Engineer: This site mixes acidic side chains with nonpolar ones, across helices and loops. How does an antibody cover the greasy parts without stranding a charge? The target is a FeoC domain-containing HTH-type transcriptional regulator from Alphaproteobacteria.

Target sequence: MLILELKKYIMEHPRVSLLEITKKFNLSGEQARNMLDHWVERGKLDRFKPTQICGGCKCVNDECLVLSMELYTWNKV

Starting antibody Fv, numbered sequentially along each chain: VH: EVQLQQSGAELVKPGASVKLSCTASGFTITDNLIHWVKQRPEQGLEWIGRILAVLGNIKYDPKFQGKATITADTSSNSAYLQLSSLTSEDTAVYYCSRFEPFRGLLYWGQGTLVTVSA VL: DIQMTQSPSSLSASLGGKVTITCKASQDIRNYLAWYQHKPGKGPRLLIHYASNLAPGIPSRFSGSGSGRDYSFSISNLEPEDIATYYCLQWYSGTTFGGGTKLEIK

A model of the two together, with the target as the first chain:
């Protein structure tokens, strides 16, 4: 159930951050990243970092800041 | 592999300034947090500050405000720590480290010894 | 500003024994805490992250526990290579090391 809801959310929100995923699904960064690794390894999900981000506007510490910079996009091809 | 290579030991006089470098390989410093840490002989570890170059976001421990200046040069993939108005209390090993979410300061450089001697 | 109070400042213990080191934070740090080993001439080595997770390549005789403000770190089956100084680090708000614990083995 959780994994299917996560997939649906990512497909609906291109360029979603790891931070958004952790907040939406009440996961740690490591828990969320472990769940996403399955799709990244199979080429279904792209993991990338932007050159411009606004995540720092909402972050209270470095953990949050770094998580806001890890972005995901479902690979349509 | 992630590596941080630091510049060599420095012997400097009181009142001078020194600039230490930390060059990354296996990742880019642009979008990674680089921290600086001081370790004095027979003393503990002290956090100095950190930089996130892509945002121009720099933070210092209040004890190092005015003493330390942290910069980065993305073209050389290097972070720098400049120490001003050197005194004997600045004699220490200085480390750079890359922050890793969930894990804290995971990757460390080898350290740079700065000796301030009259 | 989060203060980290690390105890004790030094320890002496026998080979094969067990030691426990504590860190107390001035406020809840939500398990944003790591433990490091530091030996002269080498960079710090991460042992435990997020209060209780063993870092890659670290033997299971190292362990961490705690939550909120109160955290503990233990080494069992002490070996000669464990002679070092140990530090906690928090990164929940700012970044702060504990004062360190020098470990000697006799």
């Amino acid at each position: 159930m959780l994994i299917l809801e996560l997939k649906k959310y990512i497909m609906e929100h291109p360029r979603v951050s790891l931070l958004e995923i952790t907040k939406k699904f009440n996961l740690s960064g490591e828990q969320a990243r472990n769940m996403l690794d399955h799709w990244v390894e199979r080429g279904k999900l792209d993991r990338f970092k932007p050159t411009q981000i606004c995540g720092g506007c909402k972050c209270v510490n470095d953990e949050c800041l770094v998580l806001s910079m890890e972005l995901y996009t479902w690979n349509k091809v | 592999e992630v590596q941080l290579q630091q510049s060599g030991a420095e012997l400097v006089k009181p009142g001078a300034s020194v600039k230490l470098s930390c060059t990354a390989s296996g990742f880019t410093i642009t979008d990674n947090l680089i921290h600086w840490v001081k370790q004095r002989p027979e003393q503990g570890l002290e956090w100095i500050g950190r930089i996130l170059a892509v945002l121009g976001n720099i933070k210092y421990d209040p004890k190092f405000q005015g003493k330390a200046t942290i910069t980065a040069d993305t073209s050389s993939n290097s972070a720098y720590l400049q120490l001003s108005s050197l005194t004997s209390e600045d004699t220490a090993v200085y480390y750079c480290s890359r922050f890793e979410p969930f894990r804290g300061l995971l990757y460390w450089g080898q350290g740079t010894l700065v000796t301030v001697s009259a | 500003d989060i203060q980290m109070t690390q105890s004790p400042s030094s320890l002496s213990a026998s080979l094969g024994g067990k030691v426990t080191i504590t860190c107390k934070a001035s406020q809840d740090i939500r398990n944003y805490l790591a433990w490091y080993q530091h030996k002269p001439g080498k960079g710090p080595r991460l042992l435990i992250h997020y209060a209780s997770n063993l870092a890659p390549g670290i033997p299971s005789r190292f362990s961490g526990s705690g939550s909120g403000r109160d955290y503990s770190f233990s080494i069992s089956n002490l070996e000669p290579e464990d002679i070092a100084t140990y530090y906690c680090l928090q990164w929940y708000s700012g970044t702060t090391f504990g004062g360190g614990t020098k470990l000697e083995i006799k």

Analyst: We can compare substitutions trial by trial against the parent, the best design so far. All the structures and binding outcomes are computed estimates, and none has been measured.

Engineer: The first trial is heavy-chain N32→H / light-chain W91→H. The asparagine, in CDR-H1, grazes target K49, and the tryptophan, in CDR-L3, hydrogen-bonds to target E63.

Analyst: Predicted binding is about the same, so the parent stays. Heavy-chain H32 makes no lasting contact, and light-chain H91 only brushes target N61. The tryptophan's hydrogen bond seems dispensable.

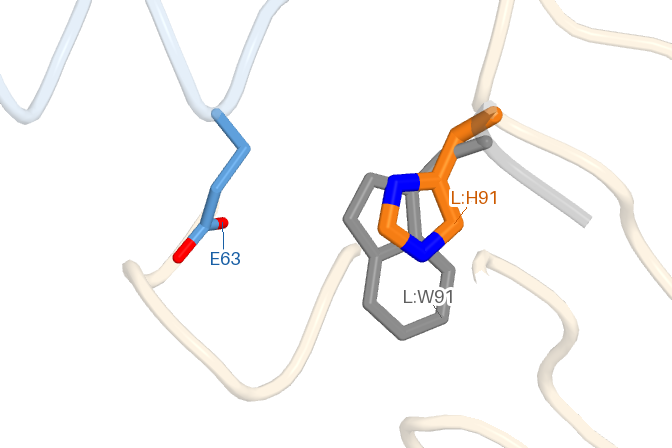
Light-chain W91→H near target E63, with the old side chain gray, the new one orange and target residues blue. Throughout, dashed lines are the polar contacts of just the one model drawn; the text goes by what most predictions agree on, which may be fewer bonds.

Engineer: What about light-chain H49→N? That framework histidine just reaches target E30.

Analyst: It makes no appreciable difference to predicted binding and is not kept. The asparagine loses the contact, which probably contributes little.

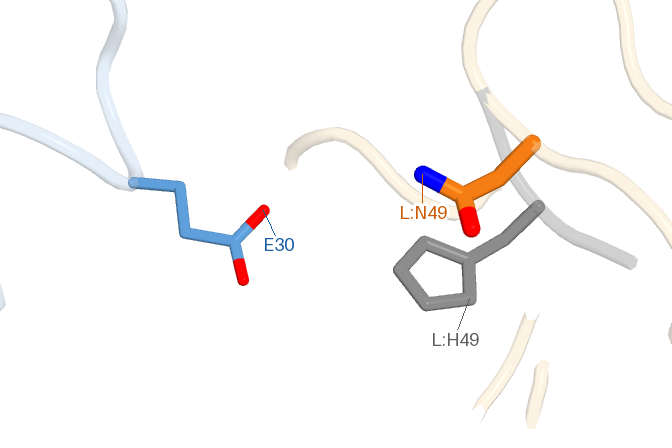
Light-chain H49→N near target E30.

Engineer: Next is heavy-chain D31→M / L55→F. The aspartate in CDR-H1 lies against target K49, and the leucine in CDR-H2 against target I53.

Analyst: This pair is predicted to bind better and becomes the parent. The methionine reaches target K49, P50 and M69, while the phenylalanine spreads over target T51, Q52 and I53. Larger nonpolar side chains plausibly bury more of this loop, though neither can take the credit alone.

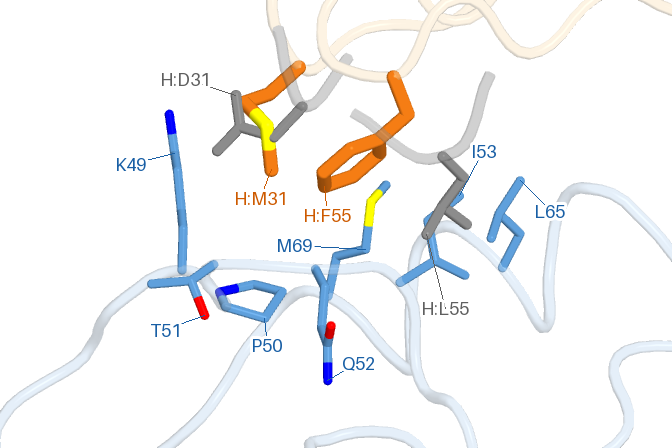
Heavy-chain D31→M / L55→F with target K49, P50, T51, Q52, I53 and M69.

Engineer: And heavy-chain F99→L? This CDR-H3 ring rests against target D62, E63 and V66.

Analyst: The variant is predicted to bind worse and is dropped. No reliable binding arrangement emerges, so its contacts are unknown. Leucine may be too small to cover that stretch of helix.

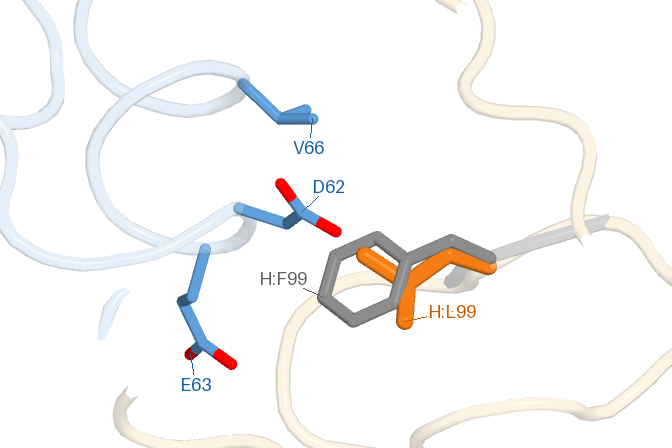
Heavy-chain F99→L laid onto the parent's pose, with target D62, E63 and V66.

Engineer: Take heavy-chain F55→L / heavy-chain F102→Y / light-chain Y92→H. The first covers target T51 through I53. The second, in CDR-H3, touches target G29, E30, E63 and L67, with a backbone hydrogen bond to E63. The third, in CDR-L3, bonds through its backbone to target N61.

Analyst: Together they are predicted to bind worse, and the parent stands. Both backbone bonds survive, but the leucine touches only target I53 and the tyrosine's packing narrows to target E30. Lost coverage at either spot could be responsible.

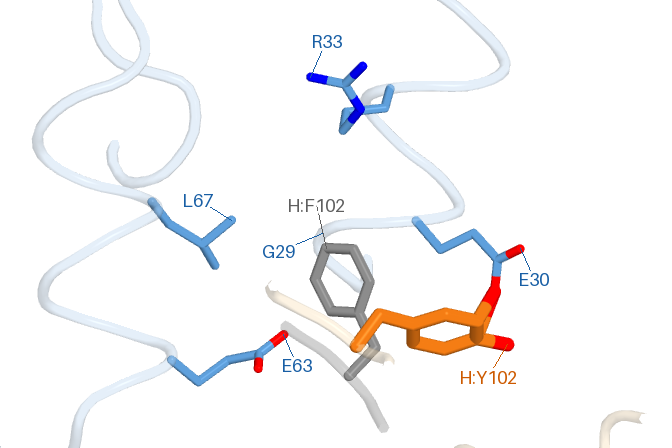
Heavy-chain F102→Y with target G29, E30, R33, E63 and L67.

Engineer: How about heavy-chain F55→L / F99→W / E100→Q? The phenylalanines cover target T51 through I53 and target D62, E63 and V66, respectively. The CDR-H3 glutamate has no stable contact.

Analyst: The prediction is for worse binding, with no dependable model of the complex, so these are discarded. Shrinking one ring may cost coverage and enlarging the other may crowd the helix, but the effects cannot be separated.

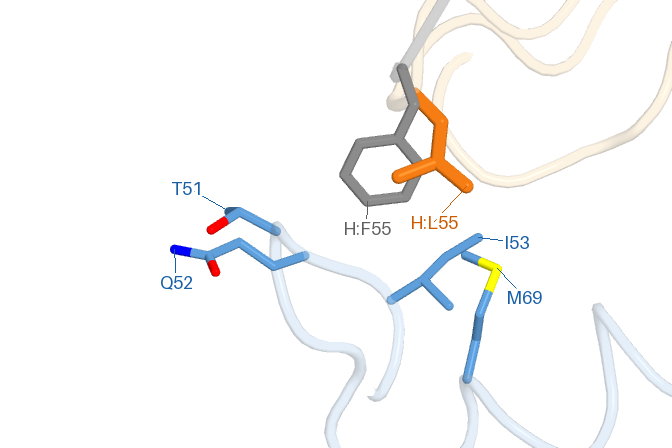
Heavy-chain F55→L with target T51, Q52, I53 and M69.

Engineer: Consider heavy-chain R50→K / F102→L. The CDR-H2 arginine forms a salt bridge with target D62, and the ring spans target G29, E30, E63 and L67.

Analyst: This is also predicted to bind worse and is set aside. Lysine preserves the salt bridge, while leucine retains only target E63. Heavy-chain L33 and F55 gain target L65 and M69, respectively, without making up the difference. The missing ring is the likelier cause, though the lysine may contribute.

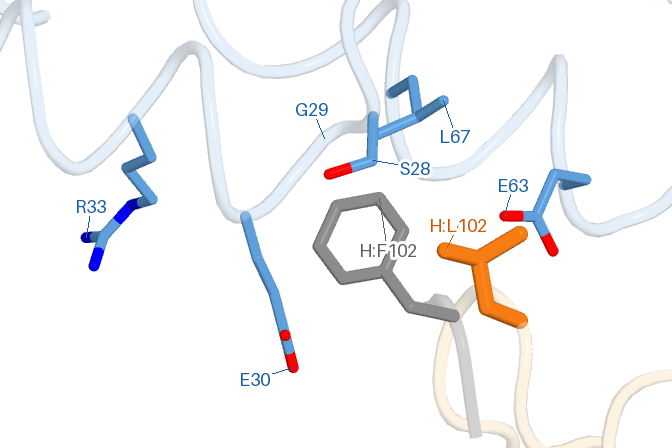
Heavy-chain R50→K / F102→L, shown at position 102 with target G29, E30, E63 and L67.

Engineer: What does heavy-chain F102→Y do alone, starting from those same ring contacts?

Analyst: Predicted binding is essentially unchanged, and phenylalanine stays. Tyrosine lies against target S28 and E30 and keeps the backbone bond to target E63. Either ring seems acceptable, so the earlier loss involving this tyrosine more likely comes from its companion substitutions.

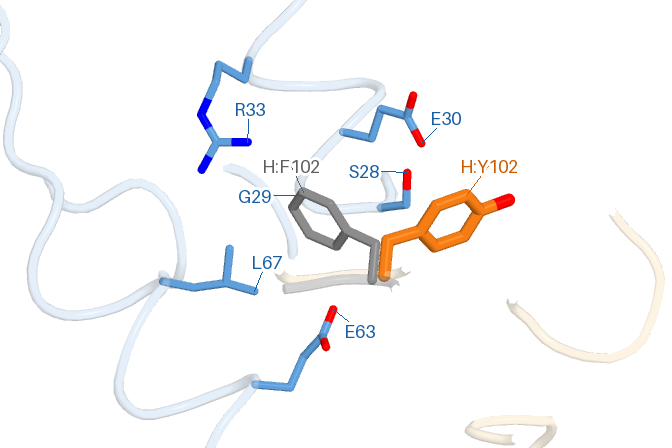
Heavy-chain F102→Y with target S28, G29, E30, E63 and L67.

Engineer: Now light-chain W91→L, replacing the tryptophan that hydrogen-bonds to target E63.

Analyst: It is predicted to bind better and is carried forward. Leucine only skims target N61, and both heavy-chain L33's contact with target V66 and heavy-chain R50's packing against target D62 disappear. The contacts do not explain the gain. Smaller size alone is a weak explanation too, since the pair containing histidine here brings no improvement.

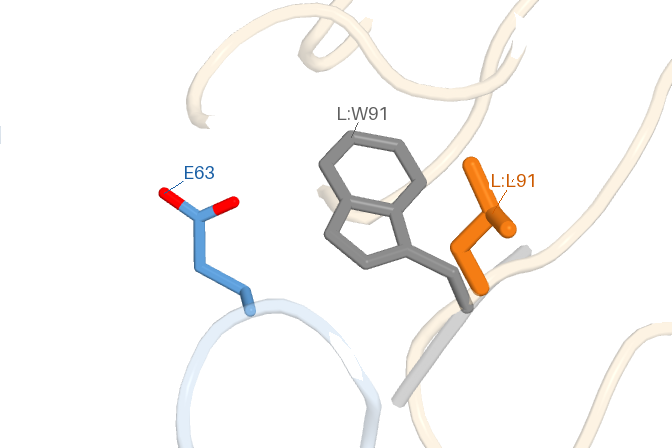
Light-chain W91→L near target E63.

Engineer: Then comes heavy-chain M31→D / F55→L / L106→P. In this parent, the methionine touches target K49 and P50, and the phenylalanine target Q52, I53 and M69. The CDR-H3 leucine has no consistent contact.

Analyst: Binding is predicted to be worse, so the parent holds. Aspartate forms a salt bridge with target K49, the new leucine reaches only target I53, and proline stays off the target. An exposed ion pair may be a poor trade for nonpolar coverage, although proline could also disturb its loop.

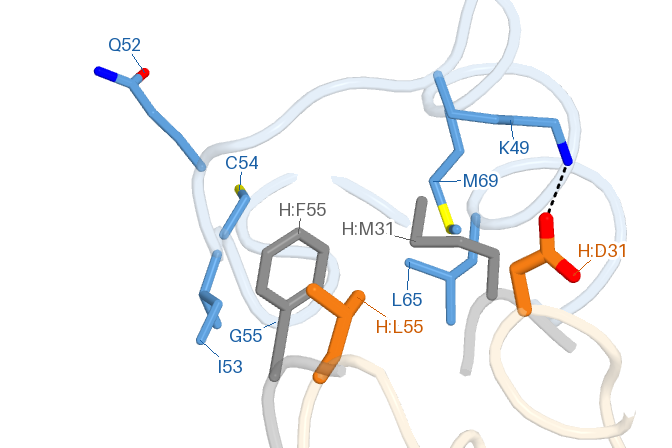
Heavy-chain M31→D / F55→L with target K49, Q52, I53 and M69.

Engineer: What happens with light-chain Y92→S, where the backbone hydrogen-bonds to target N61?

Analyst: The two are predicted to bind about equally, and the parent is retained. Serine makes the same bond, and heavy-chain F55 picks up target T51. A bond made by the main chain apparently leaves the side chain free to vary.

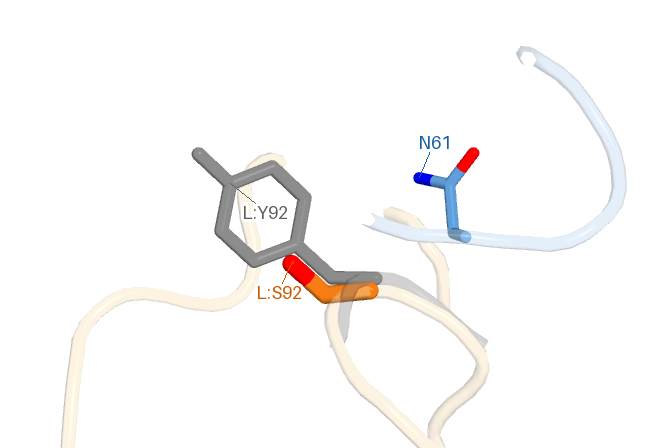
Light-chain Y92→S beside target N61.

Engineer: Try heavy-chain L33→P / L52→E. The CDR-H1 leucine meets target D62, and the CDR-H2 leucine sits against target L65 and M69.

Analyst: That design is predicted to bind far worse and is rejected, with no trustworthy placement on the target. Glutamate would bring a charge against a nonpolar patch, while proline removes a backbone hydrogen-bond donor and may distort the antibody. Either could be to blame.

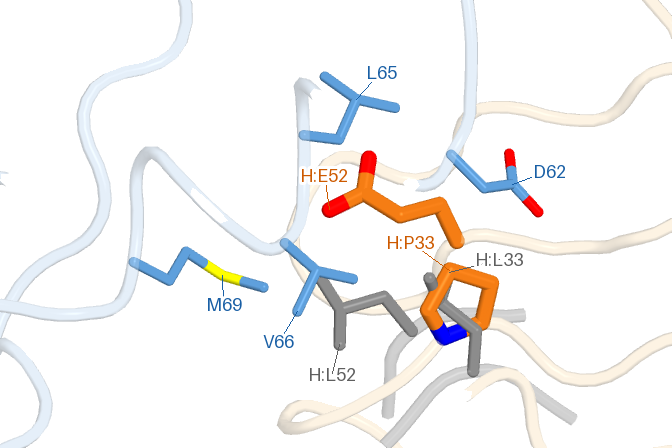
Heavy-chain L33→P / L52→E with target D62, L65, V66 and M69.

Engineer: And heavy-chain F102→R / light-chain L91→I / light-chain Y92→L? The ring now touches target G29, E30, R33, E63 and L67. The light-chain leucine grazes target N61, and the tyrosine makes its backbone bond there.

Analyst: Predicted binding is far worse, so none is adopted. The light-chain positions keep their contacts, and heavy-chain L33 and F55 even gain some, but arginine retains only the backbone bond to target E63. Despite the nearby glutamates, it forms no salt bridge. Losing the ring's packing is the leading suspect, and target R33 may repel the new charge.

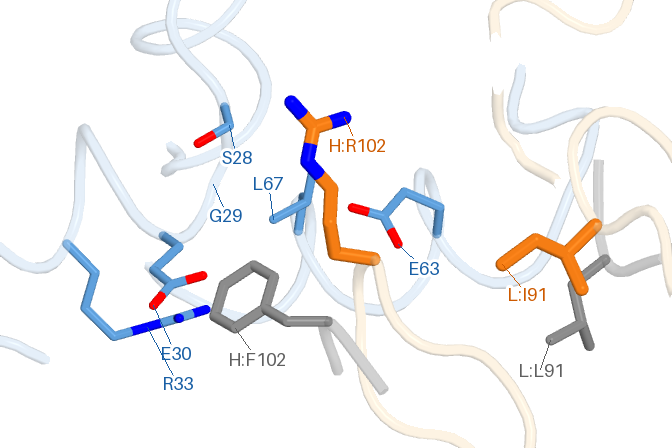
Heavy-chain F102→R / light-chain L91→I with target G29, E30, R33, E63 and L67.

Engineer: What about heavy-chain L52→R / F102→Q? The leucine covers target L65 and M69, and the ring again spans target G29, E30, R33, E63 and L67.

Analyst: This pair is predicted to bind far worse and is dropped. The complex is too uncertain to read contacts from. Both substitutions put polar groups where nonpolar ones fit, which probably adds a cost for shedding water.

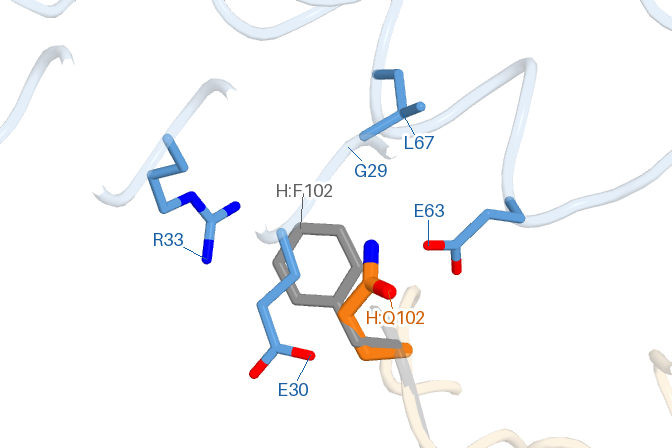
Heavy-chain F102→Q laid onto the parent's pose, with target G29, E30, R33, E63 and L67.

Engineer: Next, heavy-chain P101→V. This CDR-H3 proline leans on target V66.

Analyst: Valine is predicted to bind better and joins the parent. It still touches target V66, while target E63 gains a hydrogen bond from light-chain Y32 and loses the one from heavy-chain F102's backbone. Releasing proline's constraint may let the loop settle differently while preserving the nonpolar contact.

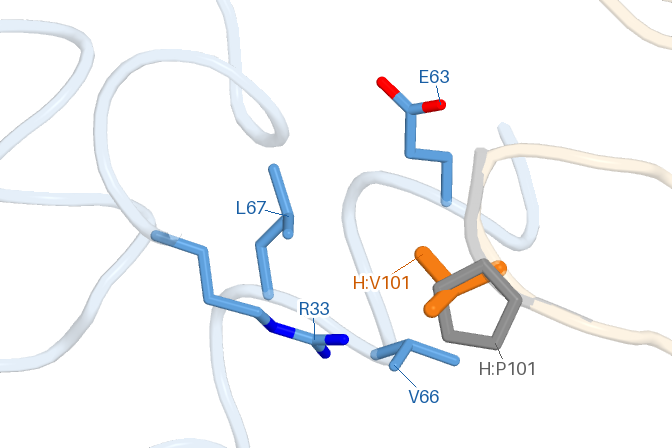
Heavy-chain P101→V with target R33, E63, V66 and L67.

Engineer: How does heavy-chain F99→L fare in this parent, where the ring still contacts target D62, E63 and V66?

Analyst: Once more it is predicted to bind worse and is left out. Leucine reaches only target D62, and light-chain Y32 loses its bond to target E63. That supports the inference that the ring's reach along the helix matters.

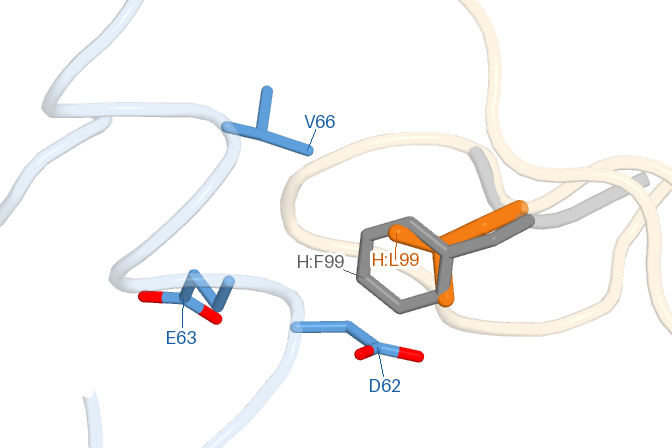
Heavy-chain F99→L with target D62, E63 and V66.

Engineer: Take heavy-chain V54→K / light-chain Y32→I / light-chain Y92→S. The CDR-H2 valine has no persistent contact. The CDR-L1 tyrosine lies against target E63 and hydrogen-bonds to it, and the CDR-L3 tyrosine bonds through its backbone to target N61.

Analyst: The combination is predicted to bind better and becomes the parent. Lysine brushes target P50, isoleucine brushes target N61, and serine keeps the backbone bond. Target E63 now hydrogen-bonds to light-chain Y50 and touches heavy-chain V101, while heavy-chain F55 loses target M69. Rearrangement around that glutamate may help. Serine alone is neutral in an earlier parent, but the gain cannot be assigned to one substitution.

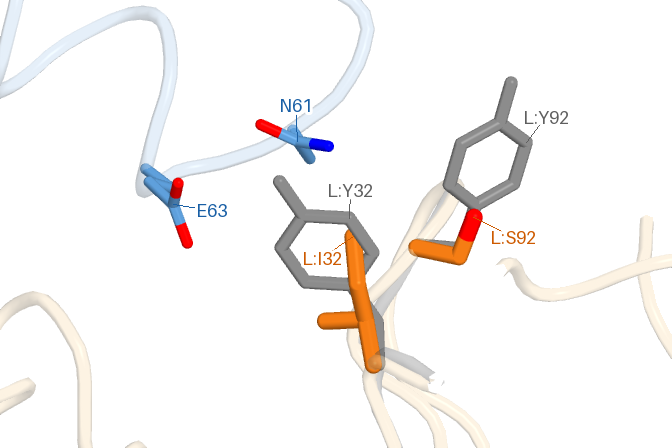
Light-chain Y32→I / Y92→S with target N61 and E63.

Engineer: And heavy-chain F102→L by itself? The ring still covers target G29, E30, R33, E63 and L67.

Analyst: It is predicted to bind far worse, so phenylalanine remains. Leucine makes only glancing contact with target S28, E30 and E63. Light-chain Y50 loses its bond to target E63, though heavy-chain L33 regains target V66. Since tyrosine is tolerated here, the position seems to need a broad aromatic face, and being nonpolar is not enough.

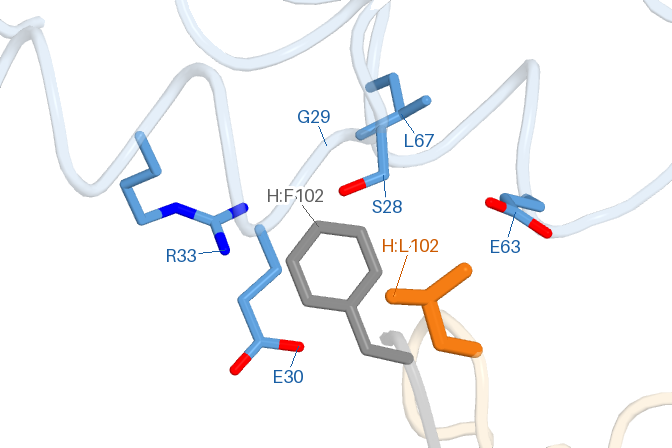
Heavy-chain F102→L with target S28, G29, E30, R33, E63 and L67.

Engineer: Which design comes out best overall?

Analyst: The one carrying heavy-chain D31→M / V54→K / L55→F / P101→V and light-chain Y32→I / W91→L / Y92→S. It is predicted to bind far better than the start, with a confidently modelled interface.

Its sequence is: VH: EVQLQQSGAELVKPGASVKLSCTASGFTITMNLIHWVKQRPEQGLEWIGRILAKFGNIKYDPKFQGKATITADTSSNSAYLQLSSLTSEDTAVYYCSRFEVFRGLLYWGQGTLVTVSA VL: DIQMTQSPSSLSASLGGKVTITCKASQDIRNILAWYQHKPGKGPRLLIHYASNLAPGIPSRFSGSGSGRDYSFSISNLEPEDIATYYCLQLSSGTTFGGGTKLEIK

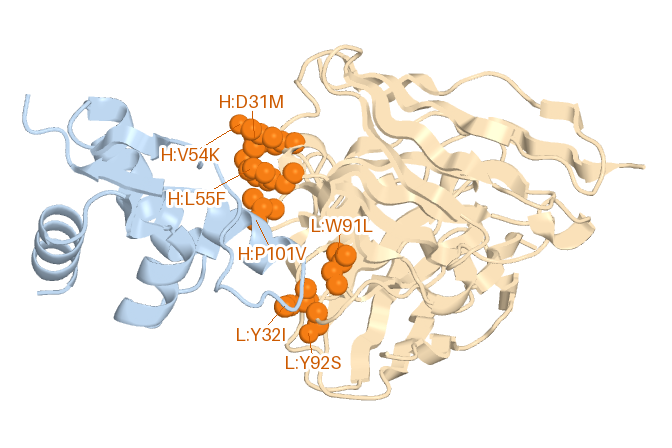
The final complex, with the target pale blue, the binder pale orange and side chains that differ from the start as orange spheres.

Engineer: So what does this target want from a binder?

Analyst: The predictions favor aromatic rings in heavy-chain CDR-H3: F99 over target D62, E63 and V66, and F102, or tyrosine, by target E30 and its neighbors. Between them, valine is preferred to proline at position 101. They also favor heavy-chain M31 and F55 together along the target loop from K49 to I53, with heavy-chain L52 against target L65 and M69.

The acidic residues have polar partners in the final model. Target D62 pairs with heavy-chain R50 and H35, and target E63 with light-chain Y50. Leucine is preferred to tryptophan at light-chain 91, for unclear reasons, and serine suffices at light-chain 92, where the backbone makes the bond.

The clearest thing to avoid is replacing either CDR-H3 ring with leucine. On evidence from combined substitutions only, the predictions also argue against heavy-chain changes that put a charge at 52, arginine or glutamine at 102, leucine at 55 or proline at 33.